A binder for this site on the PrcB C-terminal domain-containing protein of a Gemmatimonadota bacterium faces a mixed chemical problem. The surface is built largely of β-strands, where backbone groups seek hydrogen bonds and nonpolar side chains lie among charged ones that are costly to strip of water.

The target sequence is: MICGGMVLALACHRGPEPLAPVLPTERVYYDDGPAFRDSVRMVVEDSATWKRVWARATSTQPSPPPRPEVDFPSEILLVVAAGRMAPGDQIHVDSVGVKGDFFFVVVRTTVECRPLVADVYPLEIVRVRRTGKAVAFAERRDKGANCQ

The starting design, a 66-residue minibinder, is: NEEEEDDFKAATIKLPSRTFVIPKRQLLALDDEEIRRLAEEFTDDEEDFEQLVESLLRDREEFRRQ

Modelled complex:
Amino acid sequence: MICGGMVLALACHRGPEPLAPVLPTERVYYDDGPAFRDSVRMVVEDSATWKRVWARATSTQPSPPPRPEVDFPSEILLVVAAGRMAPGDQIHVDSVGVKGDFFFVVVRTTVECRPLVADVYPLEIVRVRRTGKAVAFAERRDKGANCQ
Amino acid sequence: NEEEEDDFKAATIKLPSRTFVIPKRQLLALDDEEIRRLAEEFTDDEEDFEQLVESLLRDREEFRRQ
């Protein structure tokens, strides 16, 4: 296997492969209620889509918070939902960067191996600068401290 | 359900080394050469590259039929 487009004599051992830090992200929302029961990887590029996503993300709350403002000419949102997981499990946008003609998003799902006494459905929404490039997600799955 | 189809759909490709996901809307906007370039950037060996290209082309065709 060739690491980083260079042939090396060293073995290519991998933890997560973060992209070079190119774009900062800011969390807009995090929840693990059952609003997104299936895995989701989504890019939100306009207010109409954001209204639908927010309505769904907060649909299990009796008094949902106001929809955060987003400046879509300059920003997009990344929506990552893990689907059904166990208590303590989490999902995060770990890093975001430009690679070639593409905007790559590293998504980290961390499992804690806690007893399945209830289902959780982790969801993170982050904002990031708009690049105009097509977006793809690279998935990483880690074991948390309780799963060692 | 109809509000879930285009906004929430994505292609998920499980390779031996990692999982790749691309939203339906993003994948539908790529032509064949762009798909190959994406696969080159994402993979480090020929078998993963060929598997990713084949899977993306198949999933794009499936999305086009919906």

All structures and binding effects here are model predictions, not experimental findings. Each candidate is made from, and compared with, the best design so far, called the reference. Replacements are always in the binder.

## Candidate 1: Thr19Val

Thr19Val, applied to the starting design, yields a tighter predicted binder. Both residues, in the binder's second strand, form a backbone hydrogen bond with target Glu139 and rest against it. Valine trades a hydroxyl for a methyl, which may suit the strand or cost less to bury, although the contacts themselves are unchanged. This candidate becomes the reference.

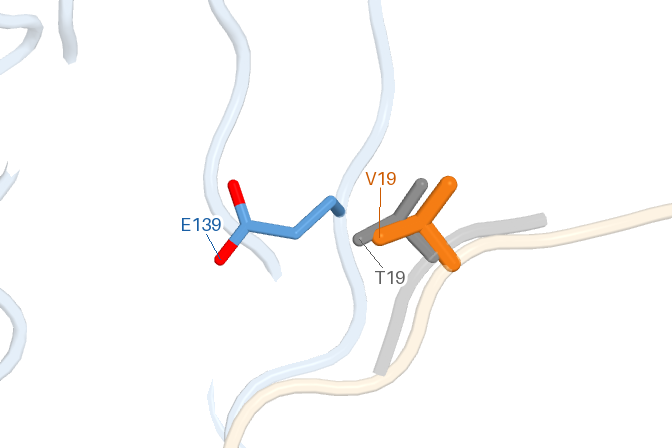
Thr19Val beside target Glu139, with the old side chain gray, the new one orange and the target blue. The close-ups each come from a single predicted structure, whose polar contacts are dashed; a bond that most other predictions lack is treated as absent in the text.

## Candidate 2: Glu41Arg

Given Glu41Arg, the model expects greatly diminished binding. In the binder's third helix, glutamate lies against target Lys99 and Phe104. Arginine keeps the contact and backbone hydrogen bond with Lys99 but exchanges Phe104 for Gly100. Leaving the aromatic ring and bringing a positive charge near lysine may both contribute. Glu41 stays.

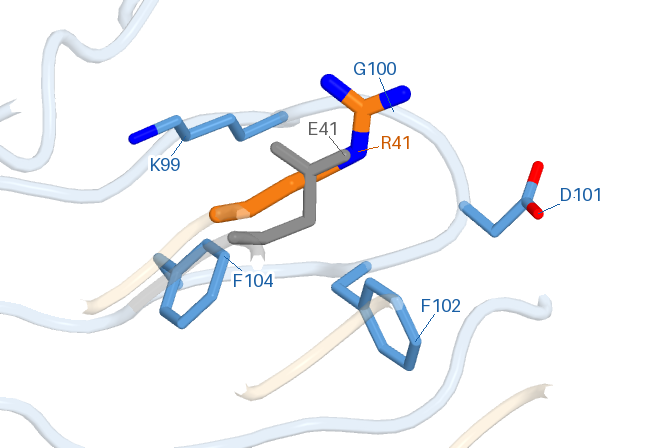
Glu41Arg with target Lys99, Gly100 and Phe104.

## Candidate 3: Leu30Phe and Arg37Gln

Leu30Phe with Arg37Gln is a large predicted loss for binding. In the reference, the loop residue Leu30 grazes target Phe102, while Arg37, in the third helix, meets that ring and forms a salt bridge with target Asp101. Glutamine lacks the charge, and phenylalanine may crowd the loop, but no reliable complex emerges to show either effect. Neither is kept.

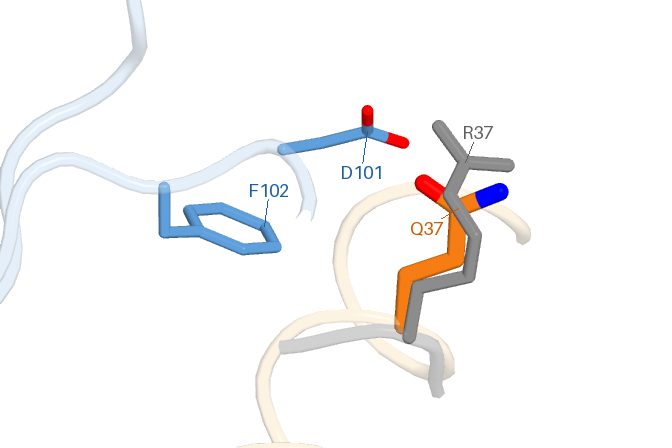
Arg37Gln with target Asp101 and Phe102.

## Candidate 4: Phe8Glu

With Phe8Glu, the binder is predicted to bind about as strongly as the reference. Phenylalanine, in the first helix, covers target Phe36, Val40, Met42 and Arg56. Glutamate retains Val40 and forms a salt bridge with Arg56, so ion pairing plausibly offsets the lost nonpolar contact. The reference keeps Phe8.

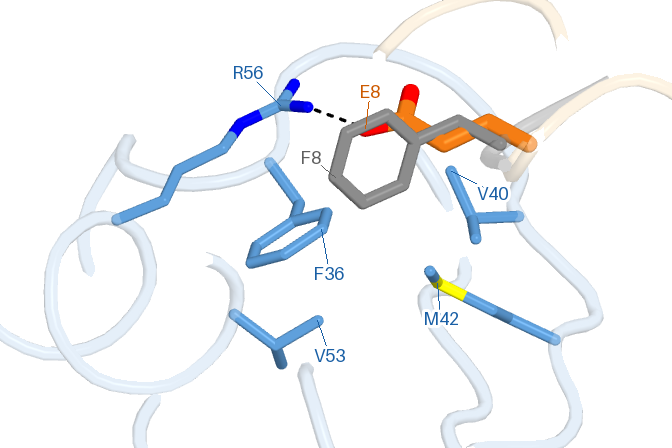
Phe8Glu among target Phe36, Val40, Met42 and Arg56.

## Candidate 5: Val21His

Val21His yields a far looser binder in the model. Valine, in the second strand, sits against target Arg41 and Glu139 while its backbone hydrogen-bonds to that of target Phe137. The larger imidazole may disrupt this strand pairing, though the candidate cannot be placed with confidence. It is set aside.

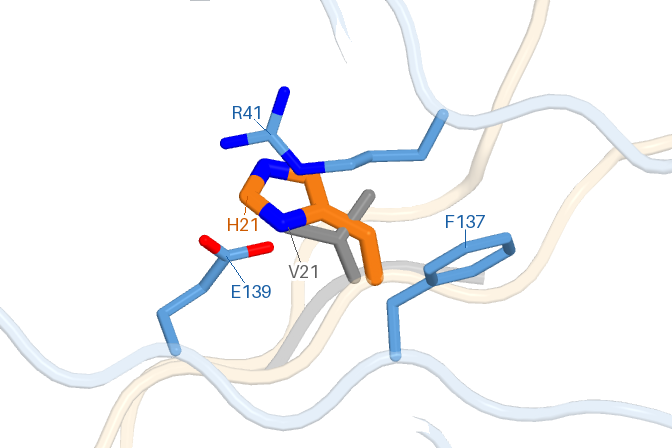
Val21His with target Arg41, Phe137 and Glu139.

## Candidate 6: Asp7Glu and Gln26Ala

Given Asp7Glu and Gln26Ala, binding is expected to diminish. Either acid in the first helix touches target Met42 and pairs with target Arg52. In the second helix, alanine loses glutamine's hydrogen bond to the backbone of target Val135 and most of the contact with it. That loss is the likelier cause, though it is not tested alone. The reference stands.

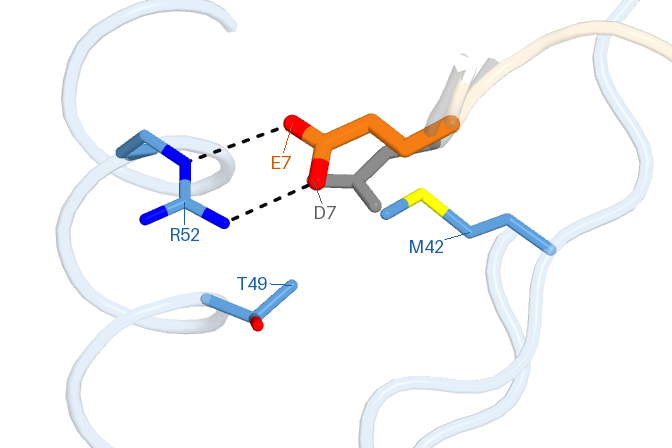
Asp7Glu with target Met42, Thr49 and Arg52.

## Candidate 7: Phe8Ile and Pro23Ser

Phe8Ile with Pro23Ser is a severe loss for modelled binding. A β-branched residue replaces the ring that covers target Phe36, Val40 and Met42, and a flexible polar one replaces the second-strand proline lying against target Phe137. Either could weaken nonpolar packing, but the bound arrangement is too uncertain to judge. Both are dropped.

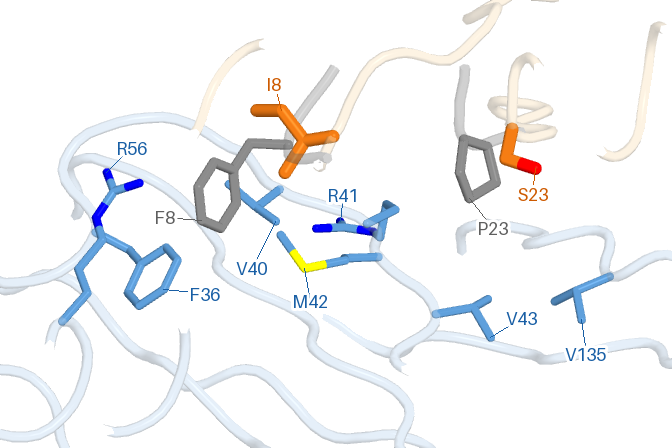
Phe8Ile and Pro23Ser with target Phe36, Val40, Met42 and Val135.

## Candidate 8: Asp7Glu and Phe8Met

With Asp7Glu and Phe8Met, the binder is predicted to bind more strongly than the reference. Glutamate preserves the contact with target Met42 and the salt bridge to Arg52. Methionine still reaches target Phe36, Val40 and Arg56, but leaves Met42. More flexible side chains may settle more comfortably here, although the contacts offer no clear explanation. Both replacements enter the reference.

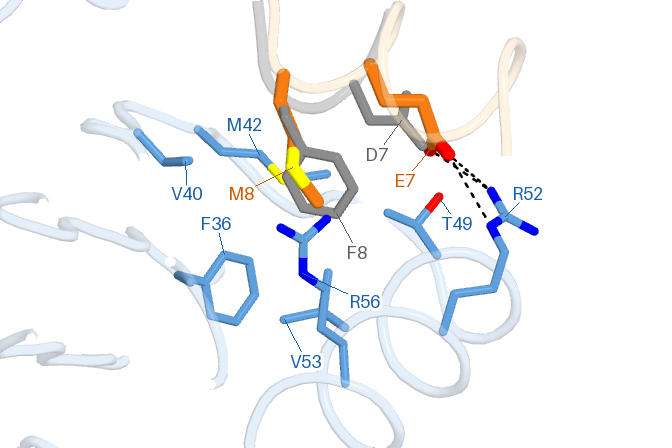
Asp7Glu and Phe8Met with target Phe36, Val40, Met42, Arg52 and Arg56.

## Candidate 9: Phe20Arg and Glu41Gln

Phe20Arg and Glu41Gln together yield a much looser predicted binder. Arginine puts a charge where the second strand meets nonpolar target Ala136, and glutamine removes a negative charge beside target Lys99. Both are plausible penalties, with no dependable model of the complex to distinguish them. Neither is carried forward.

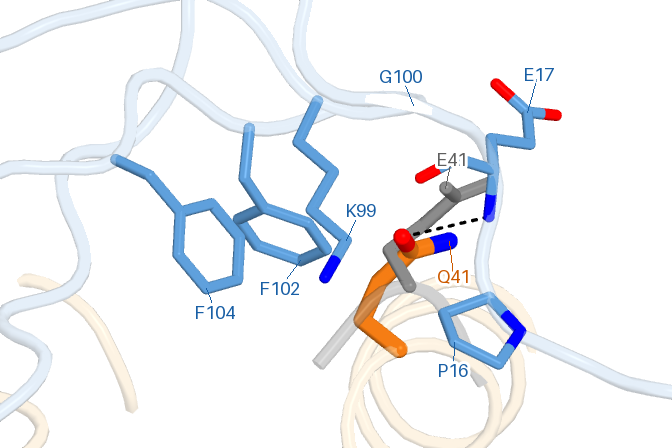
Glu41Gln with target Lys99, Phe102 and Phe104.

## Candidate 10: Phe20Leu and Val21Thr

Given Phe20Leu and Val21Thr, the model expects improved binding. Leucine only skims target Ala136 and Phe137, where phenylalanine rests fully against Ala136. Threonine, shaped much like valine, preserves the backbone bond to target Phe137 and the contacts with Arg41 and Glu139, while adding a hydrogen bond to Glu139. That bond may explain the gain, but the replacements are not separated. Both join the reference.

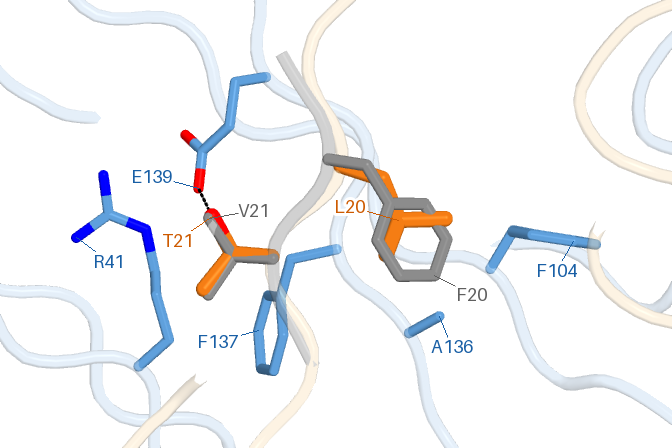
Phe20Leu and Val21Thr with target Arg41, Ala136, Phe137 and Glu139.

## Candidate 11: Pro23Thr and Arg37Lys

Pro23Thr with Arg37Lys is essentially binding-neutral in the model. Lysine reproduces arginine's salt bridge to target Asp101 and its contact with Phe102. Threonine meets target Phe137 more lightly than proline does. Elsewhere, binder Met8 gains target Met42, binder Gln26 gains target Ala134, and binder Arg18 no longer lies close to target Arg140, shifts that may compensate. The reference is unchanged.

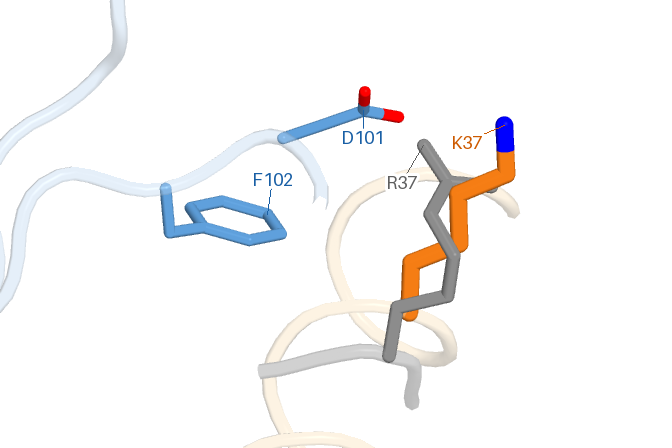
Arg37Lys with target Asp101 and Phe102.

## Candidate 12: Glu3Arg and Glu34Gln

Carrying Glu3Arg and Glu34Gln, the binder is computed to bind about as well as the reference. Position 3, previously without a stable partner, now touches target Arg52 but brings a like charge to it, while binder Glu4 gains a salt bridge to target Arg56. These effects may cancel. Either residue at position 34 merely brushes target Phe102. Neither replacement is retained.

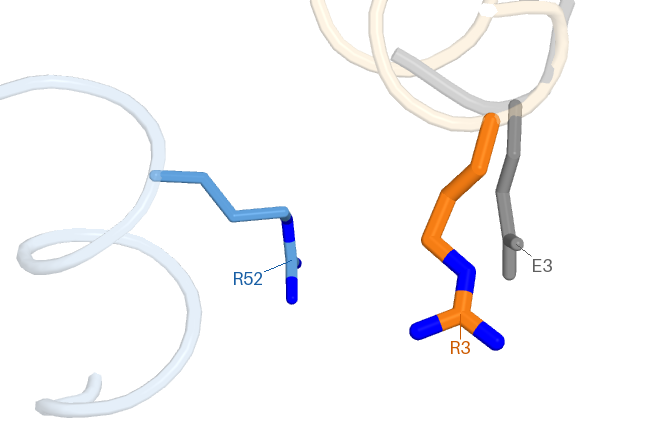
Glu3Arg beside target Arg52.

## Candidate 13: Glu54Ala

Glu54Ala yields a binder predicted to be roughly equivalent to the reference. Neither side chain at this fourth-helix position engages the target, which probably explains the indifference. Glu54 remains.

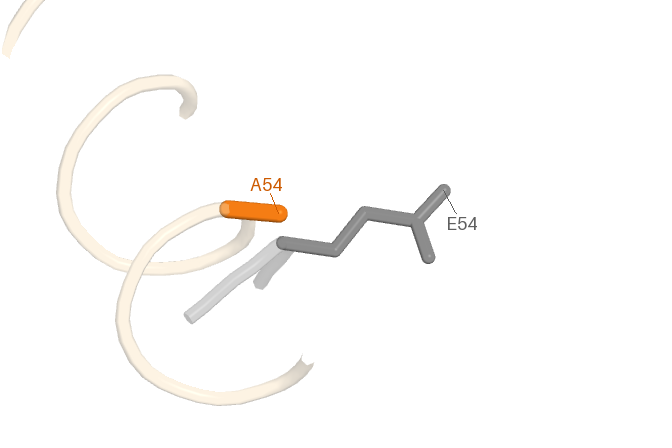
Glu54Ala, with no target residue near enough to draw.

## Candidate 14: Ile13Val and Glu40Ala

Given Ile13Val and Glu40Ala, expected binding is essentially unaltered. Position 13, in the first strand, has no lasting target contact, and alanine in the third helix gives up only a faint touch on target Pro16. The reference stands.

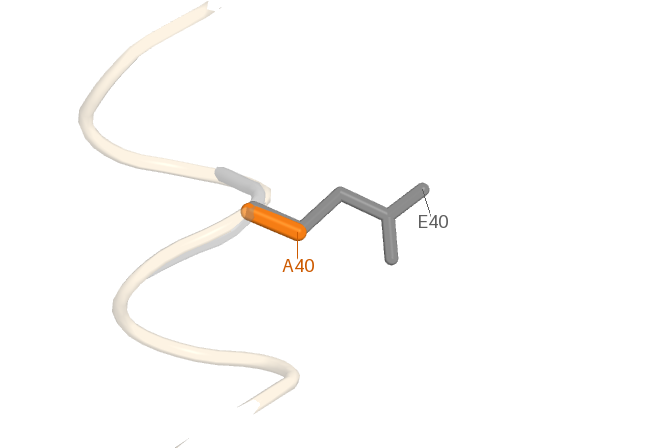
Glu40Ala, with no target residue in drawing range.

## Candidate 15: Ala29Gly and Glu50Arg

Ala29Gly with Glu50Arg is about neutral for predicted binding. The second helix loses a methyl and the fourth has a charge reversed, but neither position holds the target before or after. Neither is adopted.

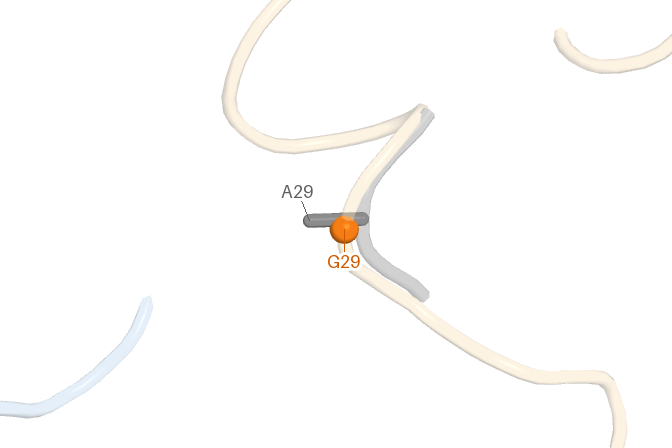
Ala29Gly, with no target residue close enough to show.

## Candidate 16: Glu47Ala and Glu50Arg

With Glu47Ala and Glu50Arg, modelled binding is about as strong as that of the reference. Both fourth-helix positions remain off the interface. The like-charge approach of binder Arg18 to target Arg140 disappears without evident benefit, suggesting that it costs little. The reference is retained.

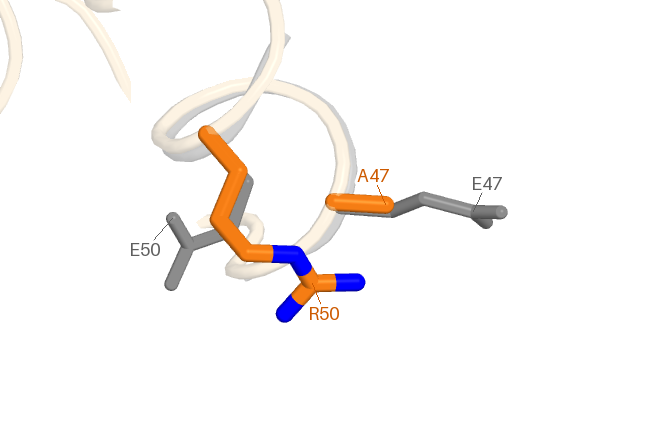
Glu47Ala and Glu50Arg, with no target residue near enough to draw.

## Candidate 17: Ile22Tyr and Asp44Ala

Ile22Tyr and Asp44Ala yield a far looser predicted binder, with no trustworthy placement on the target. In the reference, Ile22 of the second strand only grazes target Val135, and the loop residue Asp44 has no stable target partner. These contacts do not explain the loss; the binder's own fold may be disturbed. Both are discarded.

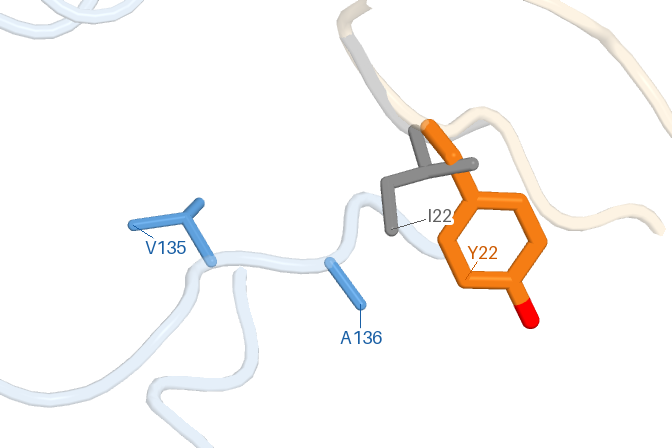
Ile22Tyr with target Val135 and Ala136.

## Candidate 18: Pro23Thr and Glu46Pro

Given Pro23Thr and Glu46Pro, the model expects little change in binding. Threonine again loosens the contact with target Phe137, and position 46 stays off the interface. Binder Met8 takes over target Met42 from Glu7, while binder Leu20 and Gln26 settle against target Ala136 and Ala134, respectively, perhaps in compensation. The reference is unchanged.

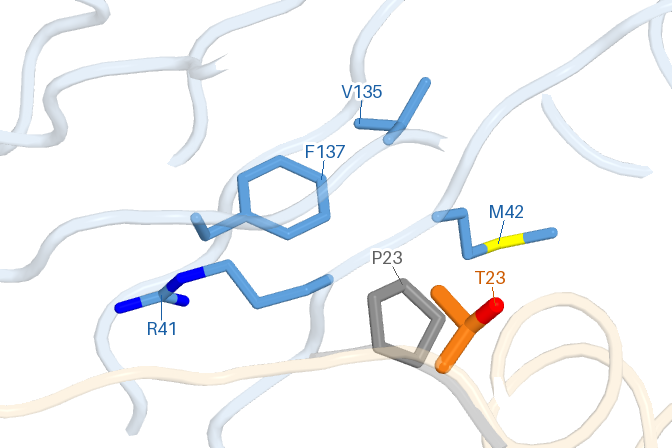
Pro23Thr with target Arg41, Met42, Val135 and Phe137.

## Candidate 19: Glu5Ile and Ala10Pro

Glu5Ile with Ala10Pro is a large loss for computed binding. Isoleucine removes a like charge near target Asp38 but also a salt bridge to target Arg56. Proline, in the first strand, loses a light contact with target Arg41. Binder Glu7 also parts from target Met42 and Arg52, and binder Met8 trades Arg56 for Met42, suggesting that the first helix shifts. Neither replacement is kept.

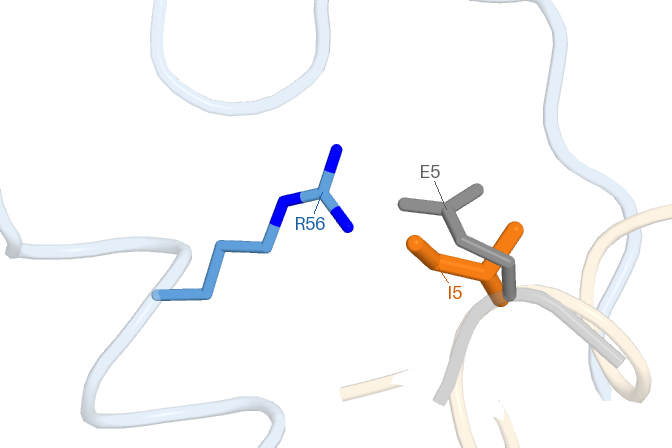
Glu5Ile beside target Arg56.

## The resulting design

The best design is candidate 10, which carries Asp7Glu, Phe8Met, Thr19Val, Phe20Leu and Val21Thr and is predicted to bind far better than the start.

Its sequence is: NEEEEDEMKAATIKLPSRVLTIPKRQLLALDDEEIRRLAEEFTDDEEDFEQLVESLLRDREEFRRQ

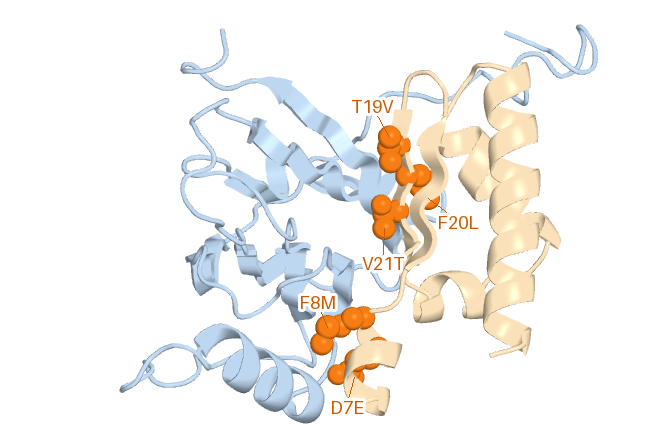
The final complex, with the target pale blue, the binder pale orange and side chains that differ from the start as orange spheres.

## What the target asks of a binder

The predictions favor a binder strand paired, through positions 19 and 21, with the backbone of target Glu139 and Phe137. Compact β-branched side chains suit it: valine at 19 and threonine, with its added hydrogen bond, at 21. Leucine serves at 20, and proline or threonine at 23.

On one flank, the favored binder has acids at 5 and 7 for target Arg56 and Arg52, with methionine at 8 over target Phe36 and Val40. On the other, it keeps Gln26 for the backbone of target Val135, a positive residue at 37 for target Asp101, and Glu41 beside target Lys99. Binder Leu30, Leu38 and Phe42 supply nonpolar cover for target Phe102 and Phe104.

The predictions disfavor histidine at 21 and arginine at 41. Paired replacements also counsel, less directly, against a charge at 20, tyrosine at 22, proline at 10, isoleucine at 8 together with serine at 23, and breaking the polar interactions at 5, 26 and 37. The fourth-helix positions tested make little predicted difference.